Target, the tail terminator protein from Pseudomonadota: MSQPFDPQVVIDRLKPLQALQSVEGAAEYAAVTNLKDFRVPCAYVLLLQERTDDALARPAGRQRAIVTFGVVVAARNYGDQRGERTLEELRPLLGSVRARLMGWMPEVQGSRPVQWTRGDVLDYNHSTLLWADVYQTQHFIGGNPV

Starting design, a 66-residue minibinder: MTERERLEARYRELMREYDALARELKAMEAAGDASEAELDAVQEEGYAVGRDADHTEFMIKFMISR

Computed backbone of the complex, before any changes:
């Protein structure tokens, strides 16, 4: 089967985490135009793209898609008490999200375990910090599966 | 230089590196004298650069305070 990756499977994977007030998607993220308006602590699952690595491919085989998505965690920024307190609260949230996703095989045909690639501060102001953890997974597109 | 501009420059650099590795892999395959391990190494380096490029693109696309 060659359906596009549905980020809802990631949202559903994360919803049991009680430390997050909610786990939301791209529409909810796009609706927030000021950092102060994010609910905290919340996570947003954002699909970047689904692509192939055809330039690096060797001959033969079914086409594989590489799915890149991120989980953006919105957390309180404590200001001049600073990054230390903010990171102390944020770190367990990030650890919980990472534990749910790293090594997980999404329930799609031909999927590979989700890999964490990198995390970084995405954005911040005086009240709010957004941390992005970026993940990749693969699945098959097209062809005749087994 | 804004943070966005810095990330965009980094992305272009990563894509140049990716494209160069892809050309190198294709050239090695065409020459036909590279071992499987040598091909794997170039391919894996390309994947790593591609992951960094994807991460950089994510940051550019989803940052808010531009």
């Amino acid at each position: 089967m060659s359906q596009p990756f549905d980020p809802q499977v990631v949202i559903d994977r994360l919803k049991p985490l009680q430390a997050l007030q909610s786990v939301e998607g791209a529409a909810e993220y796009a609706a927030v135009t000021n950092l102060k308006d994010f609910r905290v602590p919340c996570a947003y699952v954002l699909l970047l793209q689904e692509r192939t690595d055809d330039a690096l491919a060797r001959p033969a085989g079914r086409q594989r898609a590489i799915v890149t998505f991120g989980v953006v965690v919105a957390a309180r920024n404590y200001g001049d008490q600073r990054g230390e307190r903010t990171l102390e609260e944020l770190r367990p949230l990030l650890g919980s999200v990472r534990a749910r996703l790293m090594g997980w095989m999404p329930e799609v045909q031909g999927s590979r375990p989700v890999q964490w690639t990198r995390g970084d501060v995405l954005d911040y102001n005086h009240s709010t910090l957004l941390w992005a953890d970026v993940y990749q997974t693969q699945h098959f597109i097209g062809g005749n599966p087994v | 230089m804004t943070e966005r501009e810095r990330l965009e420059a980094r992305y272009r650099e990563l894509m140049r590196e990716y494209d160069a590795l892809a050309r190198e892999l294709k050239a090695m395959e065409a020459a036909g004298d590279a071992s499987e391990a040598e091909l794997d190494a170039v391919q894996e380096e390309g994947y790593a650069v591609g992951r960094d490029a994807d991460h950089t693109e994510f940051m550019i696309k989803f940052m808010i305070s531009r």

The site is a face of target strands, where hydrophobic residues such as Leu46, Leu48 and Val134 lie beside polar Gln49, Arg51 and Arg118. Target Tyr29 flanks it, as does a loop running from Asp53 to Pro59. The binder has two helices and lays the second across this face, ending in a short tail. Every structure and binding effect described here is a computational prediction, not a measurement.

The first step makes the substitutions E36Y, G50W and H55L in the second helix of the starting design, the initial parent sequence. Binder Glu36 forms a salt bridge with target Arg58, Gly50 grazes target Arg51, and His55 rests on target Arg118 and Val134. After these changes, the binder is predicted to bind far more loosely. Trp50 reaches target Arg51 and Ile66, but target Arg58 loses its salt bridges to both binder Glu36 and Asp40, a plausible part of the cost.

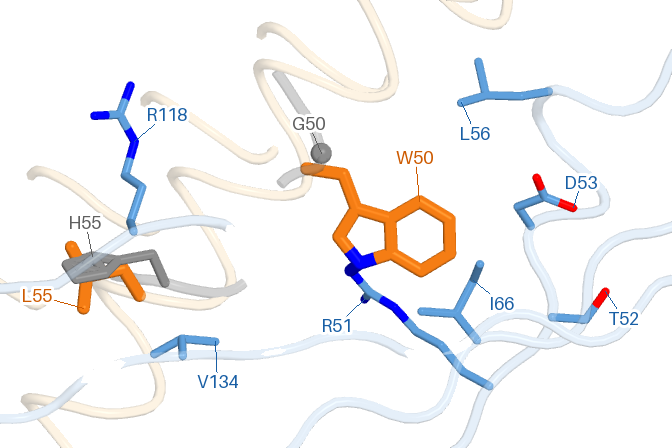
H55L and G50W near target Arg51, Ile66 and Arg118, with old side chains gray, new ones orange and target residues blue. Here and below, any dashes link polar atoms that lie close in one sampled model; some don't hold up in repeat predictions, and the text doesn't count them.

Next come G46S and E57P. Binder Gly46 only brushes target Leu56, while Glu57 lies against target Leu48 and hydrogen-bonds to target Gln49. Put simply, the pair is predicted to make the binder stick far less tightly. No reliable bound structure emerges, perhaps because proline, lacking a backbone NH, disrupts the second helix.

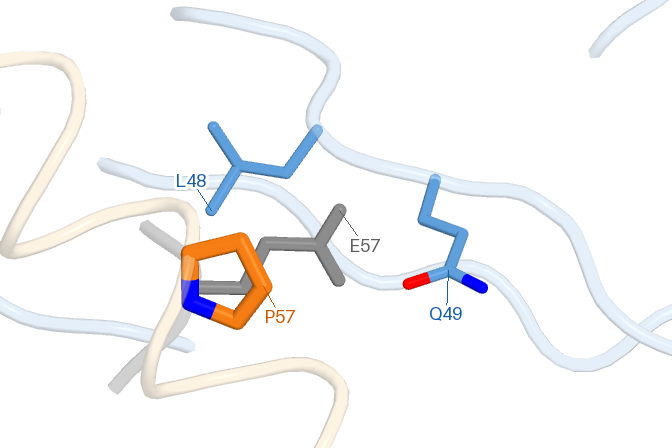
E57P beside target Leu48 and Gln49.

The third step combines Y47I, H55E and K61T. Binder Tyr47 contacts target Asp53 and Leu56, His55 meets target Arg118 and Val134, and Lys61 leans on target Leu48. One would expect this variant to bind much more weakly than the parent sequence. Its placement is uncertain, so contacts offer no explanation, although β-branched isoleucine and threonine generally suit helices poorly.

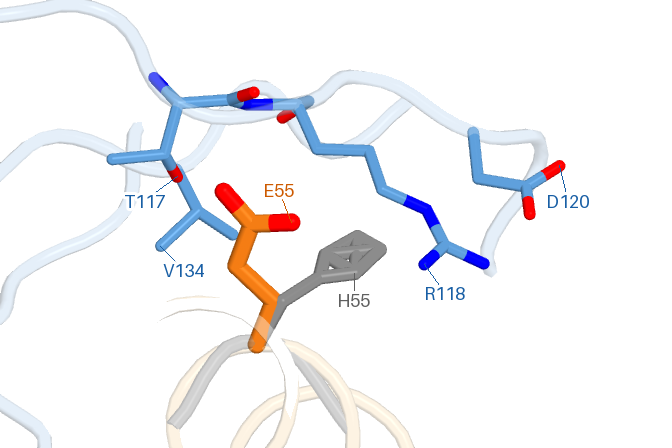
H55E overlaid on the parent structure, near target Arg118, Asp120 and Val134.

A22W and E57Y alter both helices. Binder Ala22 touches target Ala55, and Glu57 engages target Leu48 and Gln49. Against the parent sequence, the variant loses on predicted affinity. Trp22 finds no new partner, Tyr57 keeps only target Leu48, and binder Tyr47 slips off target Leu56. The large rings may disturb the fit while adding little.

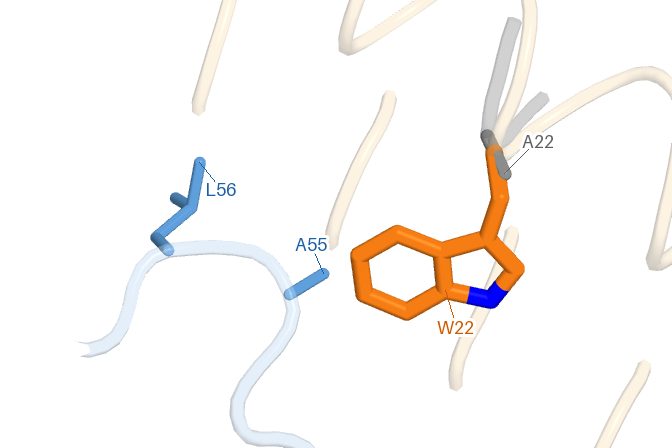
A22W beside target Ala55 and Leu56.

The fifth step is D40V with F58I. Binder Asp40 pairs with target Arg58, and Phe58 sits in a hydrophobic patch of target Leu46, Leu48, Gly70, Val72, Ala132 and Val134. The computed outcome is a strongly destabilized complex, with no dependable binding position. Isoleucine probably cannot fill the space above the target's glycine as a flat ring does, but valine also removes a charge, and either could matter.

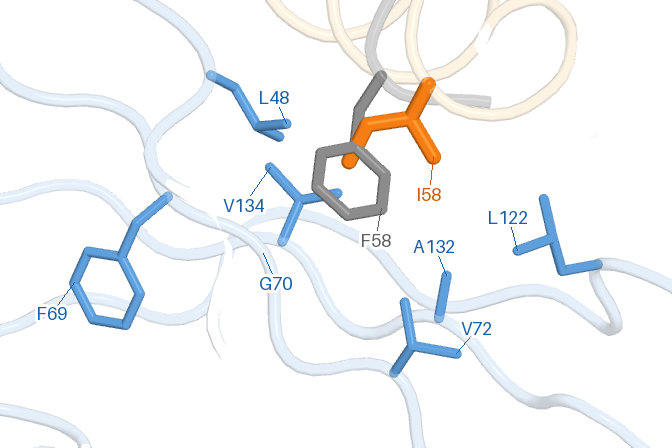
F58I among target Leu48, Gly70, Val72 and Val134.

E36R, F58Y and F62A follow. Binder Glu36 pairs with target Arg58, Phe58 fills the hydrophobic patch, and Phe62 lies on target Tyr29 and Leu46, with a backbone hydrogen bond to that tyrosine. The prediction for this binder is far worse binding, and it cannot be placed with confidence. Each change is a possible cause: a positive charge facing arginine, a hydroxyl in a nonpolar patch, and a missing ring.

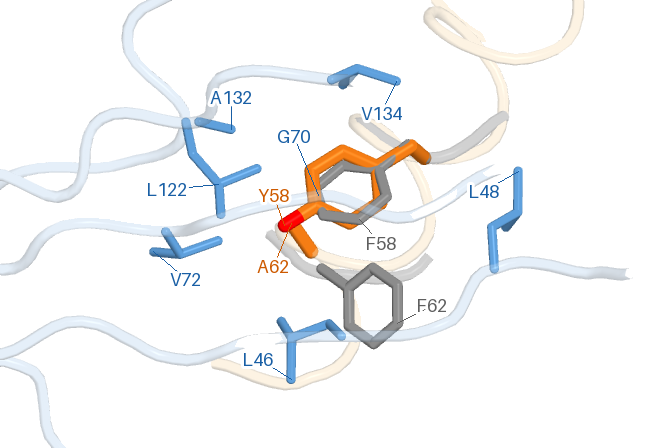
F58Y and F62A overlaid on the parent structure, near target Leu46, Leu48 and Val72.

The seventh step pairs R51L with E57Y. Binder Arg51 rests on target Thr117, and Glu57 contacts target Leu48 and Gln49. With both substitutions, the binder is expected to bind more loosely. Leu51 keeps target Thr117 and adds Gln136, while Tyr57 again touches only target Leu48. Both variants carrying Tyr57 fall behind, which casts suspicion on the ring, though neither tests it alone.

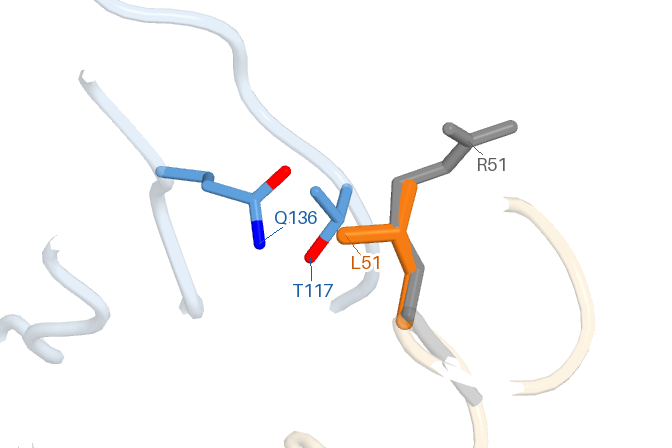
R51L beside target Thr117 and Gln136.

D40W, Y47E and G50W come next. Binder Asp40 pairs with target Arg58, Tyr47 covers target Asp53 and Leu56, and Gly50 lies just within reach of target Arg51. In short, the modelled binder sticks far less tightly. It has no well-defined bound position; possible reasons include the lost salt bridge and a new negative charge beside target Asp53.

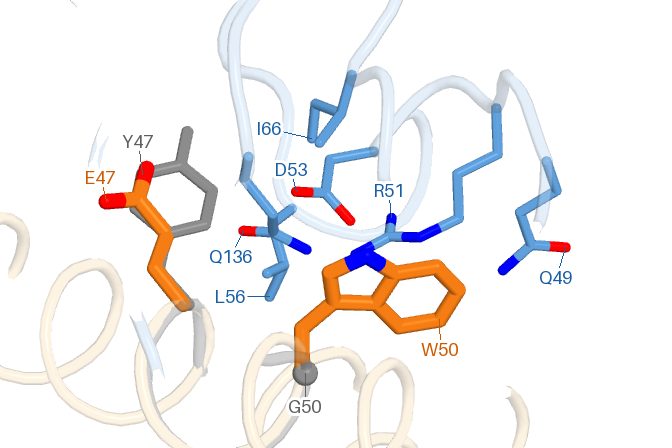
Y47E and G50W overlaid on the parent structure, near target Arg51, Asp53 and Leu56.

The ninth step makes Y47F and H55S. Binder Tyr47 lies on target Asp53 and Leu56, and His55 on target Arg118 and Val134. One would expect this variant to bind more tightly than the parent sequence, and it becomes the new parent. Phe47 keeps its partners and adds target Arg64, Ser55 stays against target Arg118, and binder Thr56 gains a hydrogen bond to that arginine. Binder Glu57 loses its hydrogen bond to target Gln49, so that bond appears dispensable. The small serine may let the helix settle better, but the credit cannot be divided between the substitutions.

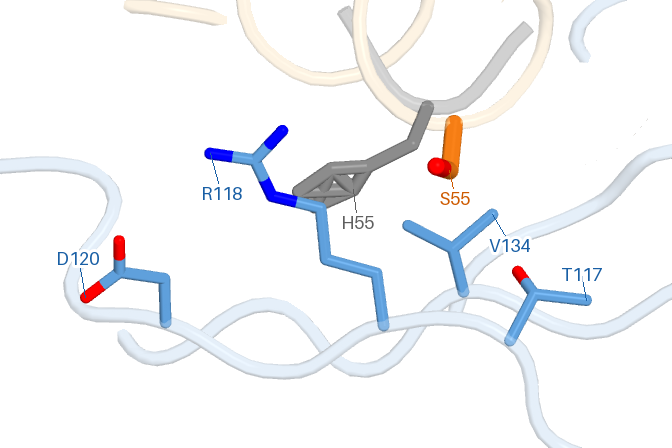
H55S near target Thr117, Arg118 and Val134.

E29L, D54G and E57D are tried on this parent. Binder Glu29 touches target Arg58 and Glu57 touches target Leu48, while Asp54 hydrogen-bonds to target Gln49 and Gln136 and forms a salt bridge with target Arg51. Against the parent sequence, the variant loses on computed affinity. Leu29 moves to target Pro59 and Asp57 keeps target Leu48, but Gly54 merely skims target Leu48 and Thr68. Losing the aspartate's polar network is the likeliest cause.

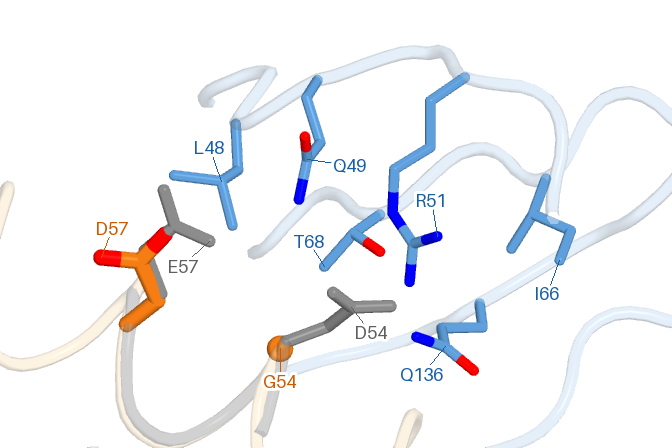
D54G and E57D near target Leu48, Gln49, Arg51 and Gln136.

The eleventh step combines Y18L, F47W and E57V. Binder Tyr18, in the first helix, hydrogen-bonds to target Asp53 and lies on target Ala55 and Leu56. Phe47 meets target Asp53, Leu56 and Arg64, and Glu57 meets target Leu48. The predicted outcome is a much less stable complex. Leu18 hardly reaches target Leu56, neither it nor Trp47 contacts target Asp53, and Val57 keeps target Leu48. This suggests a weakened hold on the target loop.

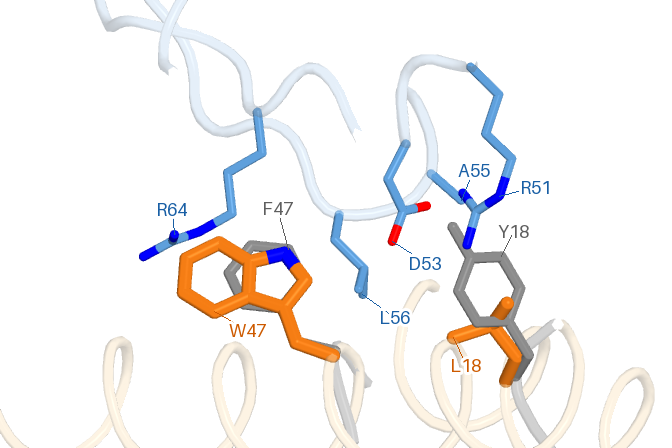
F47W and Y18L near target Asp53, Leu56 and Arg64.

Y18K, F47L and E57Q revisit the same binder residues, the two rings on the target loop and the glutamate on target Leu48. This binder is predicted to bind about as well as the parent sequence, which is retained. Lys18 forms a salt bridge with target Asp53, though close to the like charge of target Arg51. Both Lys18 and Leu47 touch target Leu56, and Gln57 keeps target Leu48. Holding the loop by other means may explain the tolerance.

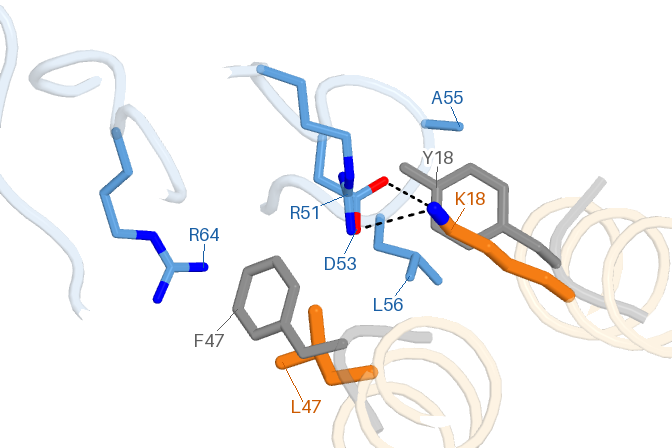
Y18K and F47L near target Arg51, Asp53 and Leu56.

The thirteenth step is T56K with F62M. Binder Thr56 hydrogen-bonds to target Arg118, and Phe62 lies against target Tyr29 and Leu46. After these substitutions, the binder is expected to bind far more loosely, and no trustworthy complex emerges. Lysine may repel the target arginine, and flexible methionine may be a poor stand-in for the ring.

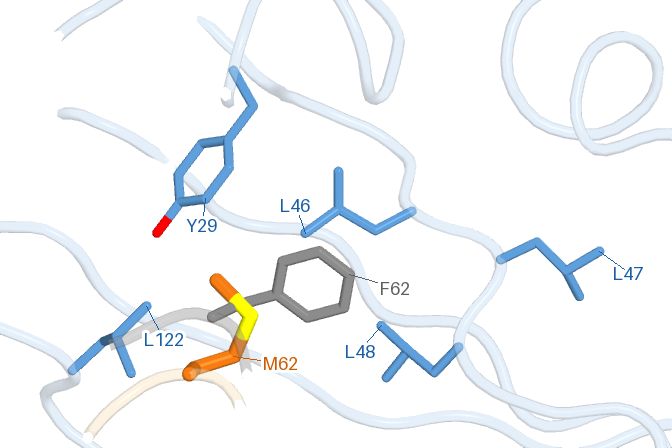
F62M near target Tyr29, Leu46 and Leu48.

L7E and D54E follow. Binder Leu7 grazes target Arg118, and Asp54 links target Gln49, Arg51 and Gln136. Put simply, the modelled binder sticks much as before, and the parent sequence stays. Glu54 preserves the network and adds a hydrogen bond to target Thr68. Glu7 pairs with target Arg118 but sits near target Asp120, and binder Thr56 loses its bond to the arginine, so gains and losses may cancel.

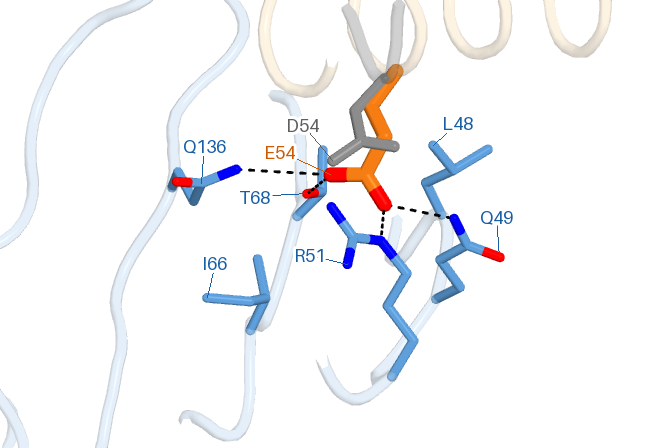
D54E among target Gln49, Arg51, Thr68 and Gln136.

The fifteenth step makes E29L in the first helix and M63R and I64K in the tail. Binder Glu29 touches target Arg58, and Met63 touches target Leu122. Ile64 lies on target Tyr29 and Phe38, its backbone bonded to target Asp123. One would expect this variant to bind more tightly than the parent sequence, and all three substitutions are carried forward. Leu29 covers target Arg58 and Pro59, while Arg63 hydrogen-bonds to the backbone of target Leu122 and rests on target Asp123. Lys64 keeps the isoleucine's contacts, adds target Leu35, and hydrogen-bonds to the backbone of target Tyr29 and Val32. Long side chains with polar tips probably suit the tail because they can both pack and reach backbone carbonyls, though no substitution is tested alone.

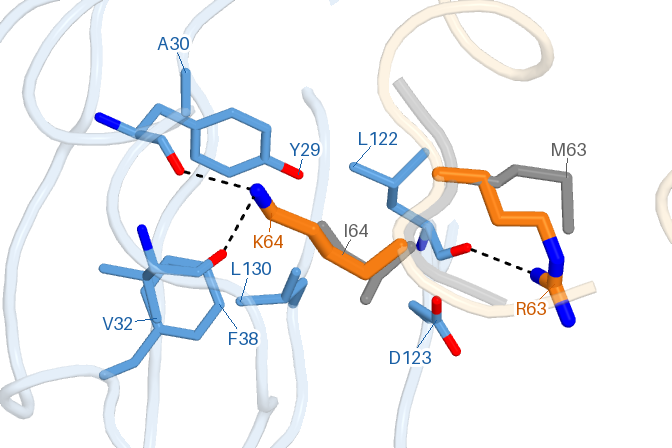
I64K and M63R near target Tyr29, Val32, Leu122 and Asp123.

A9R and R10E change two first-helix residues that have no lasting contact with the target. Against the parent sequence, the variant roughly ties on predicted affinity and is not kept. Arg9 remains unengaged, and Glu10 forms a salt bridge with target Arg118 that is probably too exposed to water to add much.

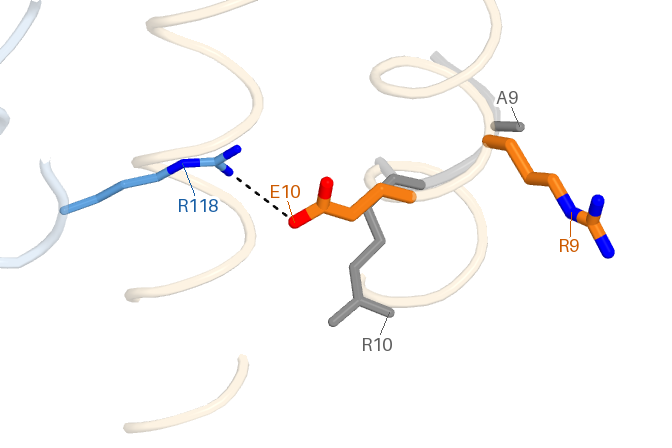
R10E and A9R with target Arg118.

The best design carries E29L, Y47F, H55S, M63R and I64K, and is predicted to bind far better than the starting design.

Final sequence: MTERERLEARYRELMREYDALARELKAMLAAGDASEAELDAVQEEGFAVGRDADSTEFMIKFRKSR

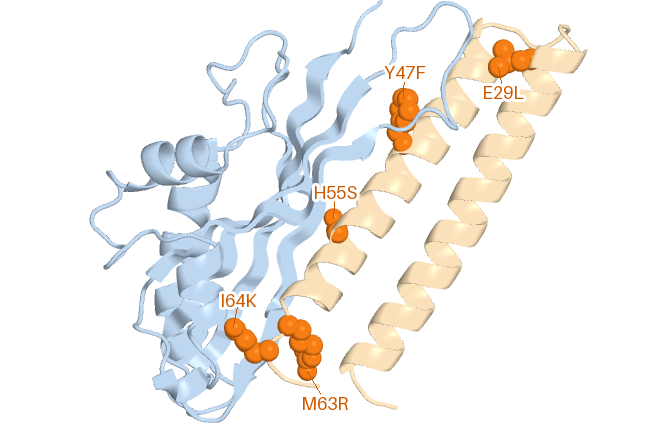
The whole final complex, with the target pale blue, the binder pale orange and side chains that differ from the start as orange spheres.

The predictions favor a binder with phenylalanines at positions 58 and 62, covering the target's hydrophobic strands and Tyr29, and an aspartate or glutamate at 54 to engage target Gln49, Arg51 and Gln136. Along the target loop, they favor phenylalanine at binder position 47, with leucine apparently tolerated, a long side chain with a polar tip at 18, and acids at 36 and 40 facing target Arg58. Serine at binder position 55, leucine at 29 and long basic residues at 63 and 64 belong to the favored combinations.

Features to avoid, each seen only alongside other substitutions, are proline in the binder's second helix, replacement of Phe58 or Phe62, glycine at 54, loss of the acids facing target Arg58, and large rings at binder positions 22, 50 or 57. Extra salt bridges to target Arg118 bring no clear predicted gain.